# A helical minibinder against a Bacillota integrase

Target, a Bacillota integrase or possibly one domain of it: MTLSELYQEWLNLKVLPSNKSEVTKSKYGMCKNVIIHLFGDRNISEIKSSENQRIMNKYGQKVSRKHLGRLNSNIKASINLAMADKVMIEDFTAYVELFSSKKDRKLKTNNFIRRKII

Starting binder, 71 residues: QQEENPEDDKKRAEEIADIEEEFFEILYTLADKISPEQIEKFYDEFQEAFKEEGGEKAVEKIFDELFKLAN

Structure prediction before any mutation:
Amino acid sequence: MTLSELYQEWLNLKVLPSNKSEVTKSKYGMCKNVIIHLFGDRNISEIKSSENQRIMNKYGQKVSRKHLGRLNSNIKASINLAMADKVMIEDFTAYVELFSSKKDRKLKTNNFIRRKII
Amino acid sequence: QQEENPEDDKKRAEEIADIEEEFFEILYTLADKISPEQIEKFYDEFQEAFKEEGGEKAVEKIFDELFKLAN
């Protein structure tokens, strides 16, 4: 099973049936697209700790520590689901260190547009 | 219905701001893959998503399109 398939299963079991708001559920859904972008169709049994560290280091050059931390927490939660089901894998996130070169920013109206495009 | 509860309104505003921040971070990671015109288009579409019925579903559609372009 791919990491993205496992993440979708976690969403279906733990997030979508919960009392979270639809806004919050959408946030968790956006993370699936990020997982596909970073890991593709990689099988959870094939992802090594060092490979995950490399992927997260590269991504951390582009995003805030806050976003990187949320991504890691979501991946770890899905891995925990698989391990609780007795899937014989190592938690490749267990020893990850999160590094980000971007500062956390509170977005205001038009801040993105002014900085990036206009 | 809407009960005009300031605590509920504040919580929803915080949730929307949080997902907007997350969206803009993700959009920035794709700046090398899509044009400035496309970036502005997706930004505008995201801003409108919560004004329309089914706004959360519209966000899902925006992300599917965005990552197809960036793939």
């Amino acid at each position: 099973m791919t990491l993205s398939e496992l993440y979708q299963e976690w969403l279906n079991l733990k997030v979508l049936p919960s009392n979270k708001s639809e806004v919050t559920k959408s946030k968790y859904g956006m993370c699936k697209n990020v997982i596909i972008h970073l890991f593709g169709d990689r099988n959870i049994s094939e992802i090594k700790s060092s490979e995950n560290q490399r992927i997260m280091n590269k991504y951390g050059q582009k995003v805030s520590r806050k976003h990187l931390g949320r991504l890691n927490s979501n991946i770890k939660a899905s891995i925990n689901l698989a391990m609780a089901d007795k899937v014989m894998i190592e938690d490749f996130t267990a020893y990850v260190e999160l590094f980000s070169s971007k500062k956390d920013r509170k977005l205001k109206t038009n801040n993105f547009i002014r900085r990036k495009i206009i | 219905q809407q009960e005009e509860n300031p605590e509920d309104d504040k919580k929803r505003a915080e949730e929307i701001a949080d997902i907007e921040e997350e969206f803009f971070e993700i959009l920035y990671t794709l700046a090398d893959k899509i044009s400035p015109e496309q970036i502005e288009k997706f930004y505008d579409e995201f801003q409108e998503a919560f004004k329309e019925e089914g706004g959360e579903k519209a966000v899902e559609k925006i992300f599917d399109e965005l990552f197809k372009l960036a793939n």

The site combines nonpolar target residues (Val23, Met30, Val34) with basic ones (Lys27, Lys66, Arg70) and polar ones (Ser26, Ser64, His67). The binder's first helix lies along it, with helix 3 alongside and helix 2 near target Ile113. Every structure and binding effect described here is a computed prediction, not a measurement.

Each design is made from the current lead, initially the starting binder, and compared with it. Substitutions always refer to the binder.

## Helix 2 and the acidic side of helix 1

Design 1, Glu20Ser with Tyr43Arg, comes out far behind in the prediction. Binder Glu20 has no lasting target contact, while Tyr43 on helix 2 rests against target Ile113. Arginine may suit that nonpolar neighbor poorly, but the variant cannot be placed reliably on the target.

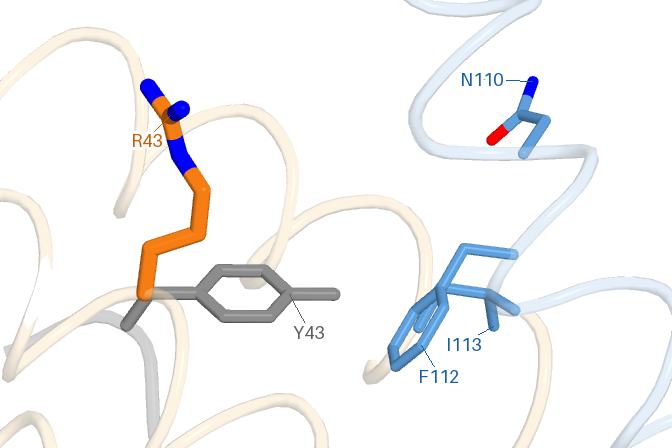
Tyr43Arg near target Asn110, Phe112 and Ile113, with the old side chain gray, the new one orange and the target's residues blue. Each close-up shows one of several predicted models, with close polar atoms joined by dashes; the text counts only contacts that most of the models share.

Design 2 combines Glu25Tyr, Ile26Val and Glu40Val and falls far behind, with no dependable bound model. In the lead, Glu25 hydrogen-bonds to target Ser64, Ile26 lies against target Val34 and His67, and Glu40 only grazes the target. Losing the carboxylate or shortening the isoleucine could each be costly.

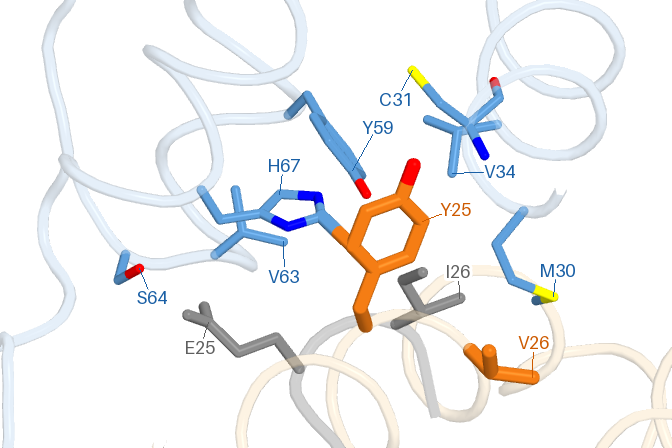
Glu25Tyr and Ile26Val with target Val34, Ser64 and His67.

Arg12Phe, Asp18Trp and Phe67Met put design 3 far behind too, its position on the target uncertain. Tryptophan cannot replace the salt bridges from binder Asp18 to target Lys27, Lys66 and Arg70, a plausible cause. However, the design also removes the ring that meets target Asn33 and His37, and an arginine that skims target Val23.

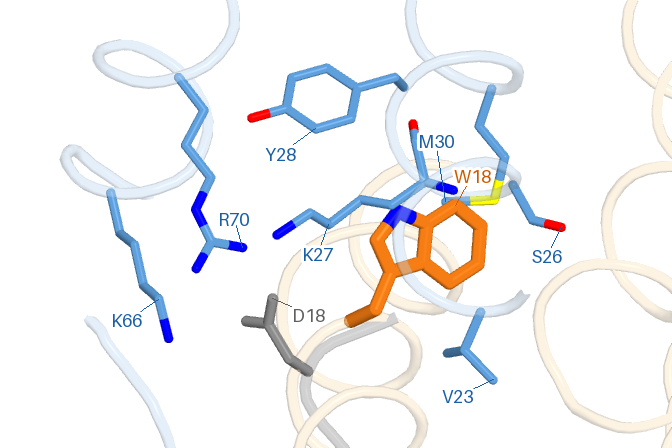
Asp18Trp, overlaid on the earlier design's pose, with target Lys27, Lys66 and Arg70.

## The target helix at Ser26 and its flanks

With Ile19Tyr and Glu56Ile, design 4 comes out ahead in the prediction and becomes the current lead. Tyr19 keeps the isoleucine's contacts with target Val23, Ser26, Lys27 and Met30, and adds hydrogen bonds to the side chain and backbone of Ser26. On helix 3, Ile56 meets target Glu22, Val23 and Ser26 as the glutamate did, without putting one acid beside another. Either change could explain the gain, which comes despite binder Val59 losing touch with target Met30.

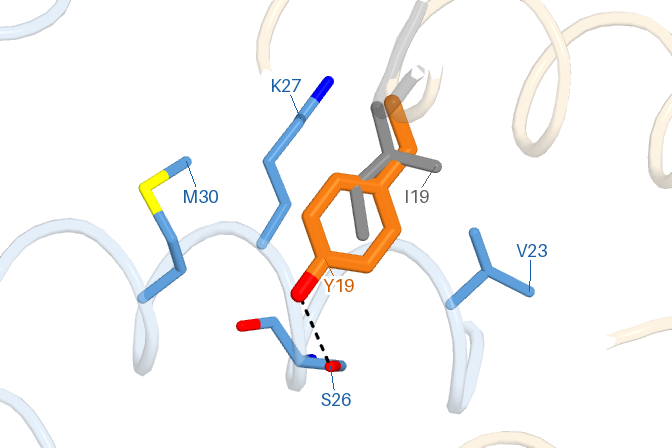
Ile19Tyr among target Val23, Ser26, Lys27 and Met30.

Design 5 carries Arg12Ala, Glu15Gln and Tyr43Phe and lands far behind, without a trustworthy pose. All three alter polar contacts of the current lead: Arg12 pairs with target Glu22, Glu15 hydrogen-bonds to target Ser21, and Tyr43 now hydrogen-bonds to target Asn110. Their separate costs are unknown.

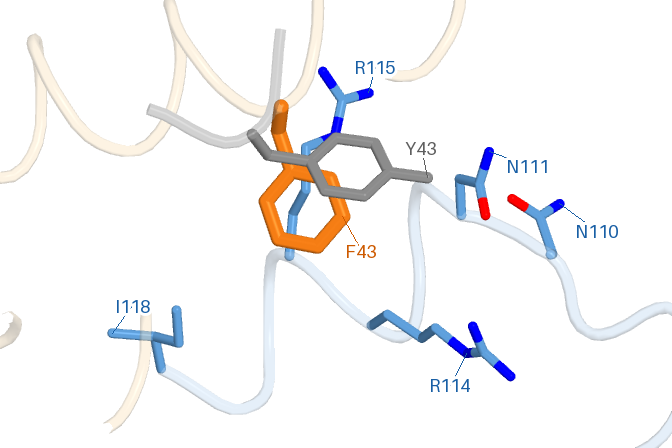
Tyr43Phe near target Asn110, Asn111 and Arg114.

For design 6, with Arg12Glu, Tyr19Leu and Ile39Met, the prediction is again far behind. Leu19 touches the same target residues as tyrosine but has no hydroxyl to bond with Ser26, and reversing the charge at position 12 ends the salt bridge to target Glu22. These losses, along with binder Ile26 leaving target Met30, appear to outweigh new contacts from Met39 to target Phe112 and from Val59 to Met30.

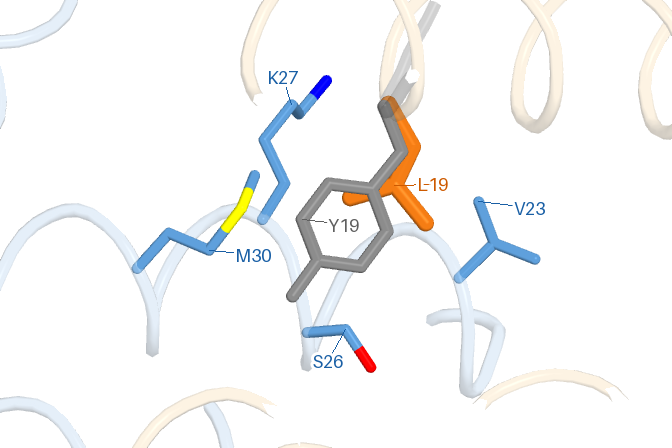
Tyr19Leu beside target Val23, Ser26, Lys27 and Met30.

## Around target Lys66 and Ser64

Glu21Asn, Ala31Gly and Tyr43Met leave design 7 far behind, with no convincing placement. Neutral asparagine gives up the salt bridge from binder Glu21 to target Lys66, and methionine lacks the hydroxyl of Tyr43, the partner of target Asn110. Ala31 makes no stable target contact, although glycine there could loosen helix 1.

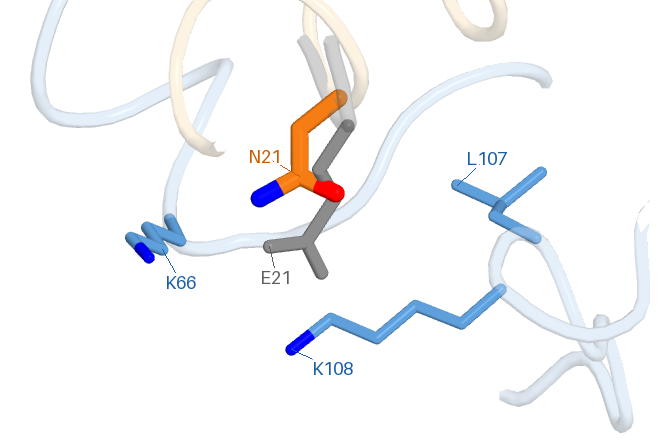
Glu21Asn, superimposed on the earlier design's pose, near target Lys66, Leu107 and Lys108.

Design 8, which brings together Glu3Gly, Phe24Met and Glu25Thr, comes out behind. Thr25 touches target Val63 and His67 but loses the glutamate's hydrogen bonds to Ser64, perhaps because it is too short. Met24 drops the phenylalanine's contact with target Ile113, and position 3 stays off the interface. Elsewhere, binder Glu60 gains a hydrogen bond to target Ser26, while Tyr19 loses its bond to that serine's backbone.

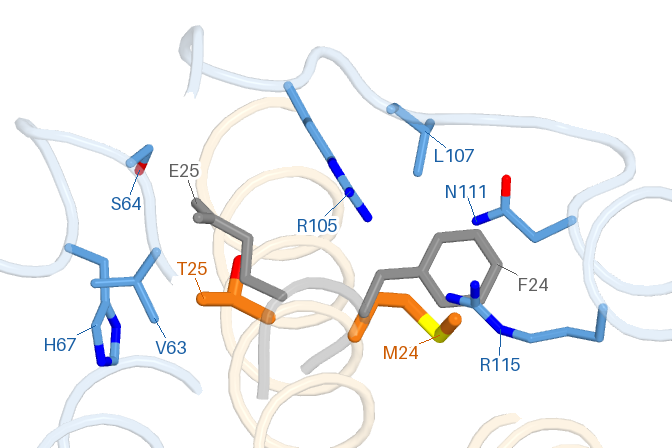
Glu25Thr and Phe24Met with target Val63, Ser64, His67 and Arg105.

## Target Val23 and the rim of the site

Design 9 pairs Ile16Phe with Lys33Asn and trails far behind in the prediction, with an unresolved binding mode. Binder Ile16 sits against target Val23, whereas Lys33 only brushes target His37. The ring may fit poorly beside the valine, but that is untested on its own.

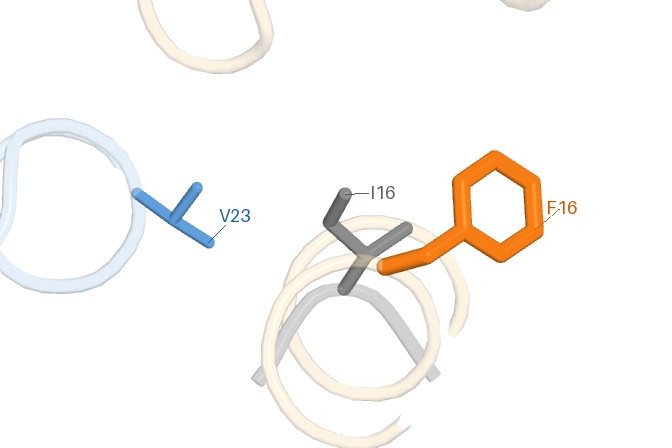
Ile16Phe, laid over the earlier design's pose, next to target Val23.

Ile16Leu alone sends design 10 far behind, and no reliable complex emerges. Leucine is as large and as nonpolar as isoleucine, differing only in where it branches. The original contact with target Val23 does not explain so large an effect.

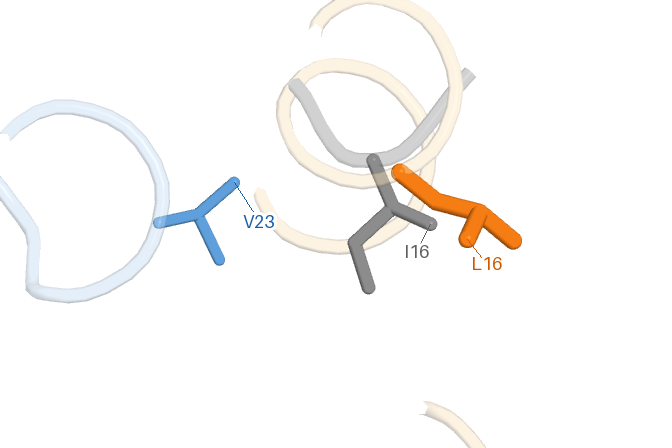
Ile16Leu, placed on the earlier design's pose, next to target Val23.

Pro36Val and Phe50Val leave design 11 about level with the current lead, and neither is kept. On helix 2, Val36 reaches target Phe112, which proline did not, and Val50 loses a faint contact with target Val23. The changes may be minor or may cancel.

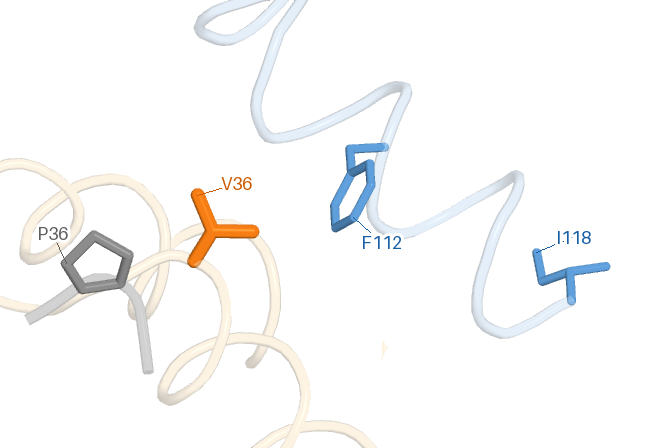
Pro36Val near target Phe112 and Ile118.

Design 12, with Arg12Ile, Tyr19Asp and Glu25Ser, comes out far behind and cannot be positioned with confidence. It replaces the binder's partners for target Glu22, Ser26 and Ser64 together. Aspartate also trades a broad ring for a small charged group beside target Val23 and Met30, probably a poor match.

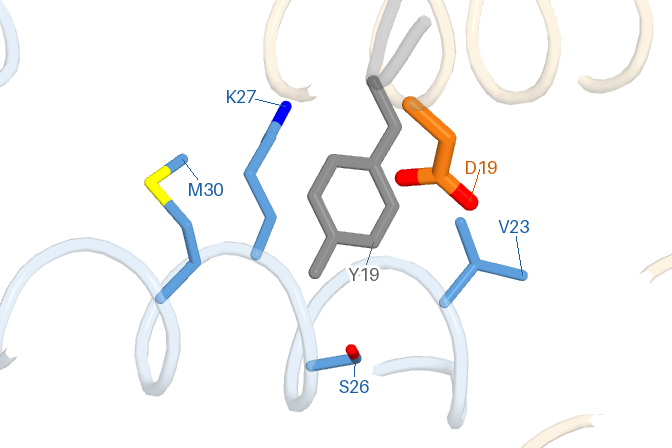
Tyr19Asp, overlaid on the earlier design's pose, with target Val23, Ser26, Lys27 and Met30.

The prediction puts design 13, with Ile16Asp, Glu21Arg and Glu40Thr, far behind and offers no credible pose. Aspartate brings a charge to the nonpolar contact with target Val23, and arginine could repel target Lys66 where glutamate attracted it. Binder Glu40 has no persistent contact to lose.

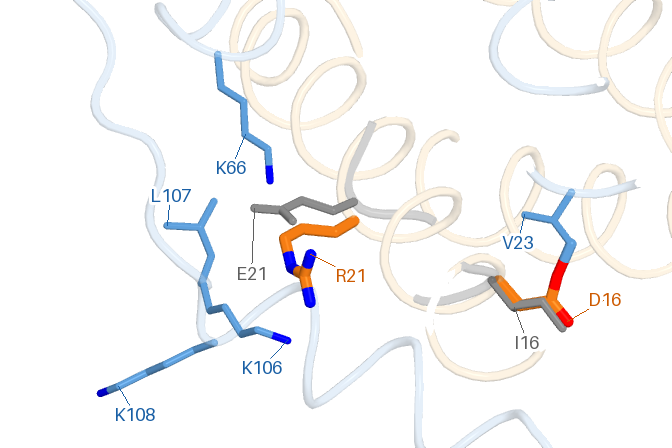
Glu21Arg and Ile16Asp with target Val23, Lys66 and Lys106.

## Helix 1 opposite target Met30 and His67

Design 14 combines Ile16Leu, Glu22Asp and Thr29Val, comes out ahead and takes over as the current lead. Binder Asp22 keeps the salt bridge to target Arg70 and the contact with Met30, but gives up His67. Val29 meets target Tyr59 and Lys62 as threonine did, with a methyl replacing the hydroxyl, and Leu16 stays against target Val23.

Binder Glu15 and Glu60 gain hydrogen bonds to target Thr24 and Ser26 respectively, and Tyr28 reaches target Lys62, though Tyr19 loses its bond to the Ser26 backbone. Since Ile16Leu alone falls far behind, its effect seems to depend on the accompanying substitutions.

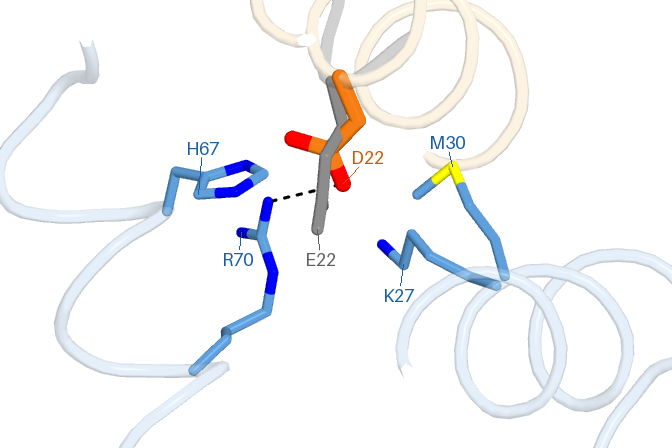
Glu22Asp with target Lys27, Met30, His67 and Arg70.

Phe23Ala moves design 15 ahead in the prediction, making it the current lead. Neither side chain holds a contact with the target, so the effect is probably indirect, perhaps letting the helices settle differently. Binder Arg12 regains its salt bridge to target Glu22, Tyr19 recovers its bond to the Ser26 backbone, and Glu25 hydrogen-bonds to target His67. Binder Asp64 loses a hydrogen bond to target Asn33.

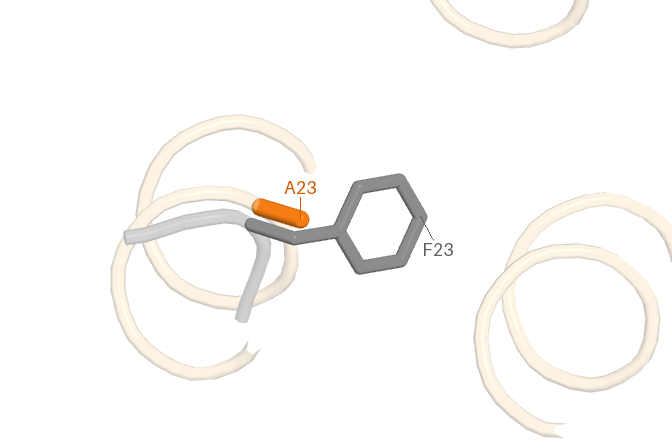
Phe23Ala, with no target residue close enough to be drawn.

With Phe24Leu, Glu25Gln and Ala31Leu, design 16 drops far behind. Gln25 still hydrogen-bonds to target Ser64 but no longer to His67, suggesting that the charge may matter as well as the reach. Positions 24 and 31 have no regular target contact before or after, yet could affect the fold. The bonds from binder Glu15 to target Thr24 and from Tyr19 to the Ser26 backbone also disappear.

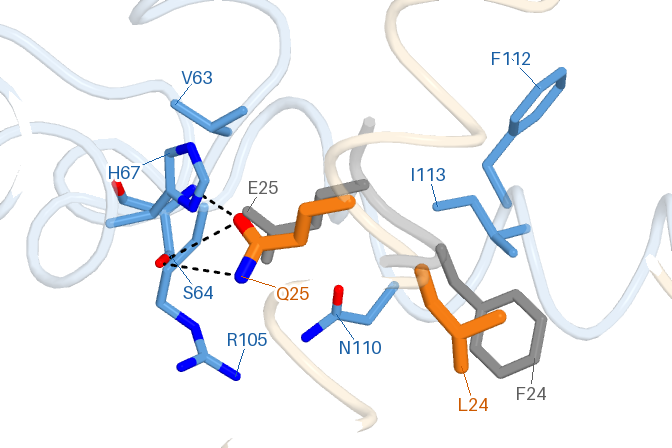
Glu25Gln and Phe24Leu with target Ser64, His67, Phe112 and Ile113.

## The whole interface

Design 15 is the best overall, far ahead of the start in the prediction and with a confidently modelled interface. It carries Ile16Leu, Ile19Tyr, Glu22Asp, Phe23Ala, Thr29Val and Glu56Ile.

Its sequence: QQEENPEDDKKRAEELADYEEDAFEILYVLADKISPEQIEKFYDEFQEAFKEEGGIKAVEKIFDELFKLAN

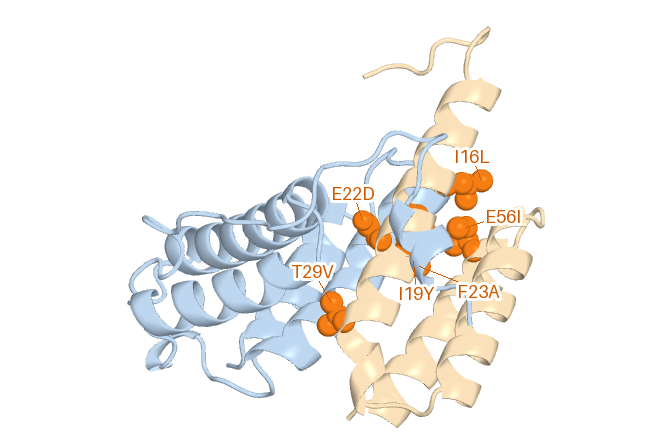
The final complex, with the target pale blue, the binder pale orange and side chains that differ from the start as orange spheres.

The predictions favor a first helix that mixes close packing with well-placed polar groups. Binder Tyr19 covers target Val23 and Met30 while bonding to Ser26, and Glu25 bonds to target Ser64 and His67. Acids at binder positions 18 and 22 pair with target Lys66 and Arg70, Arg12 pairs with target Glu22, and Glu15 bonds to target Ser21 and Thr24.

Nonpolar side chains fill in around them: binder Leu16 and Ile56 at target Val23, Ile26 and Phe63 at Met30, Val29 at Tyr59, and Phe67 at Val34 and His37. Away from the target, alanine is favored over phenylalanine at position 23.

The predictions argue against removing the acids that face the target's basic patch, or replacing binder Arg12, Tyr19, Glu25 or Tyr43. Those cautions all come from combined substitutions, so individual costs remain uncertain. At position 16, even a conservative swap is predicted to depend on the rest of the binder.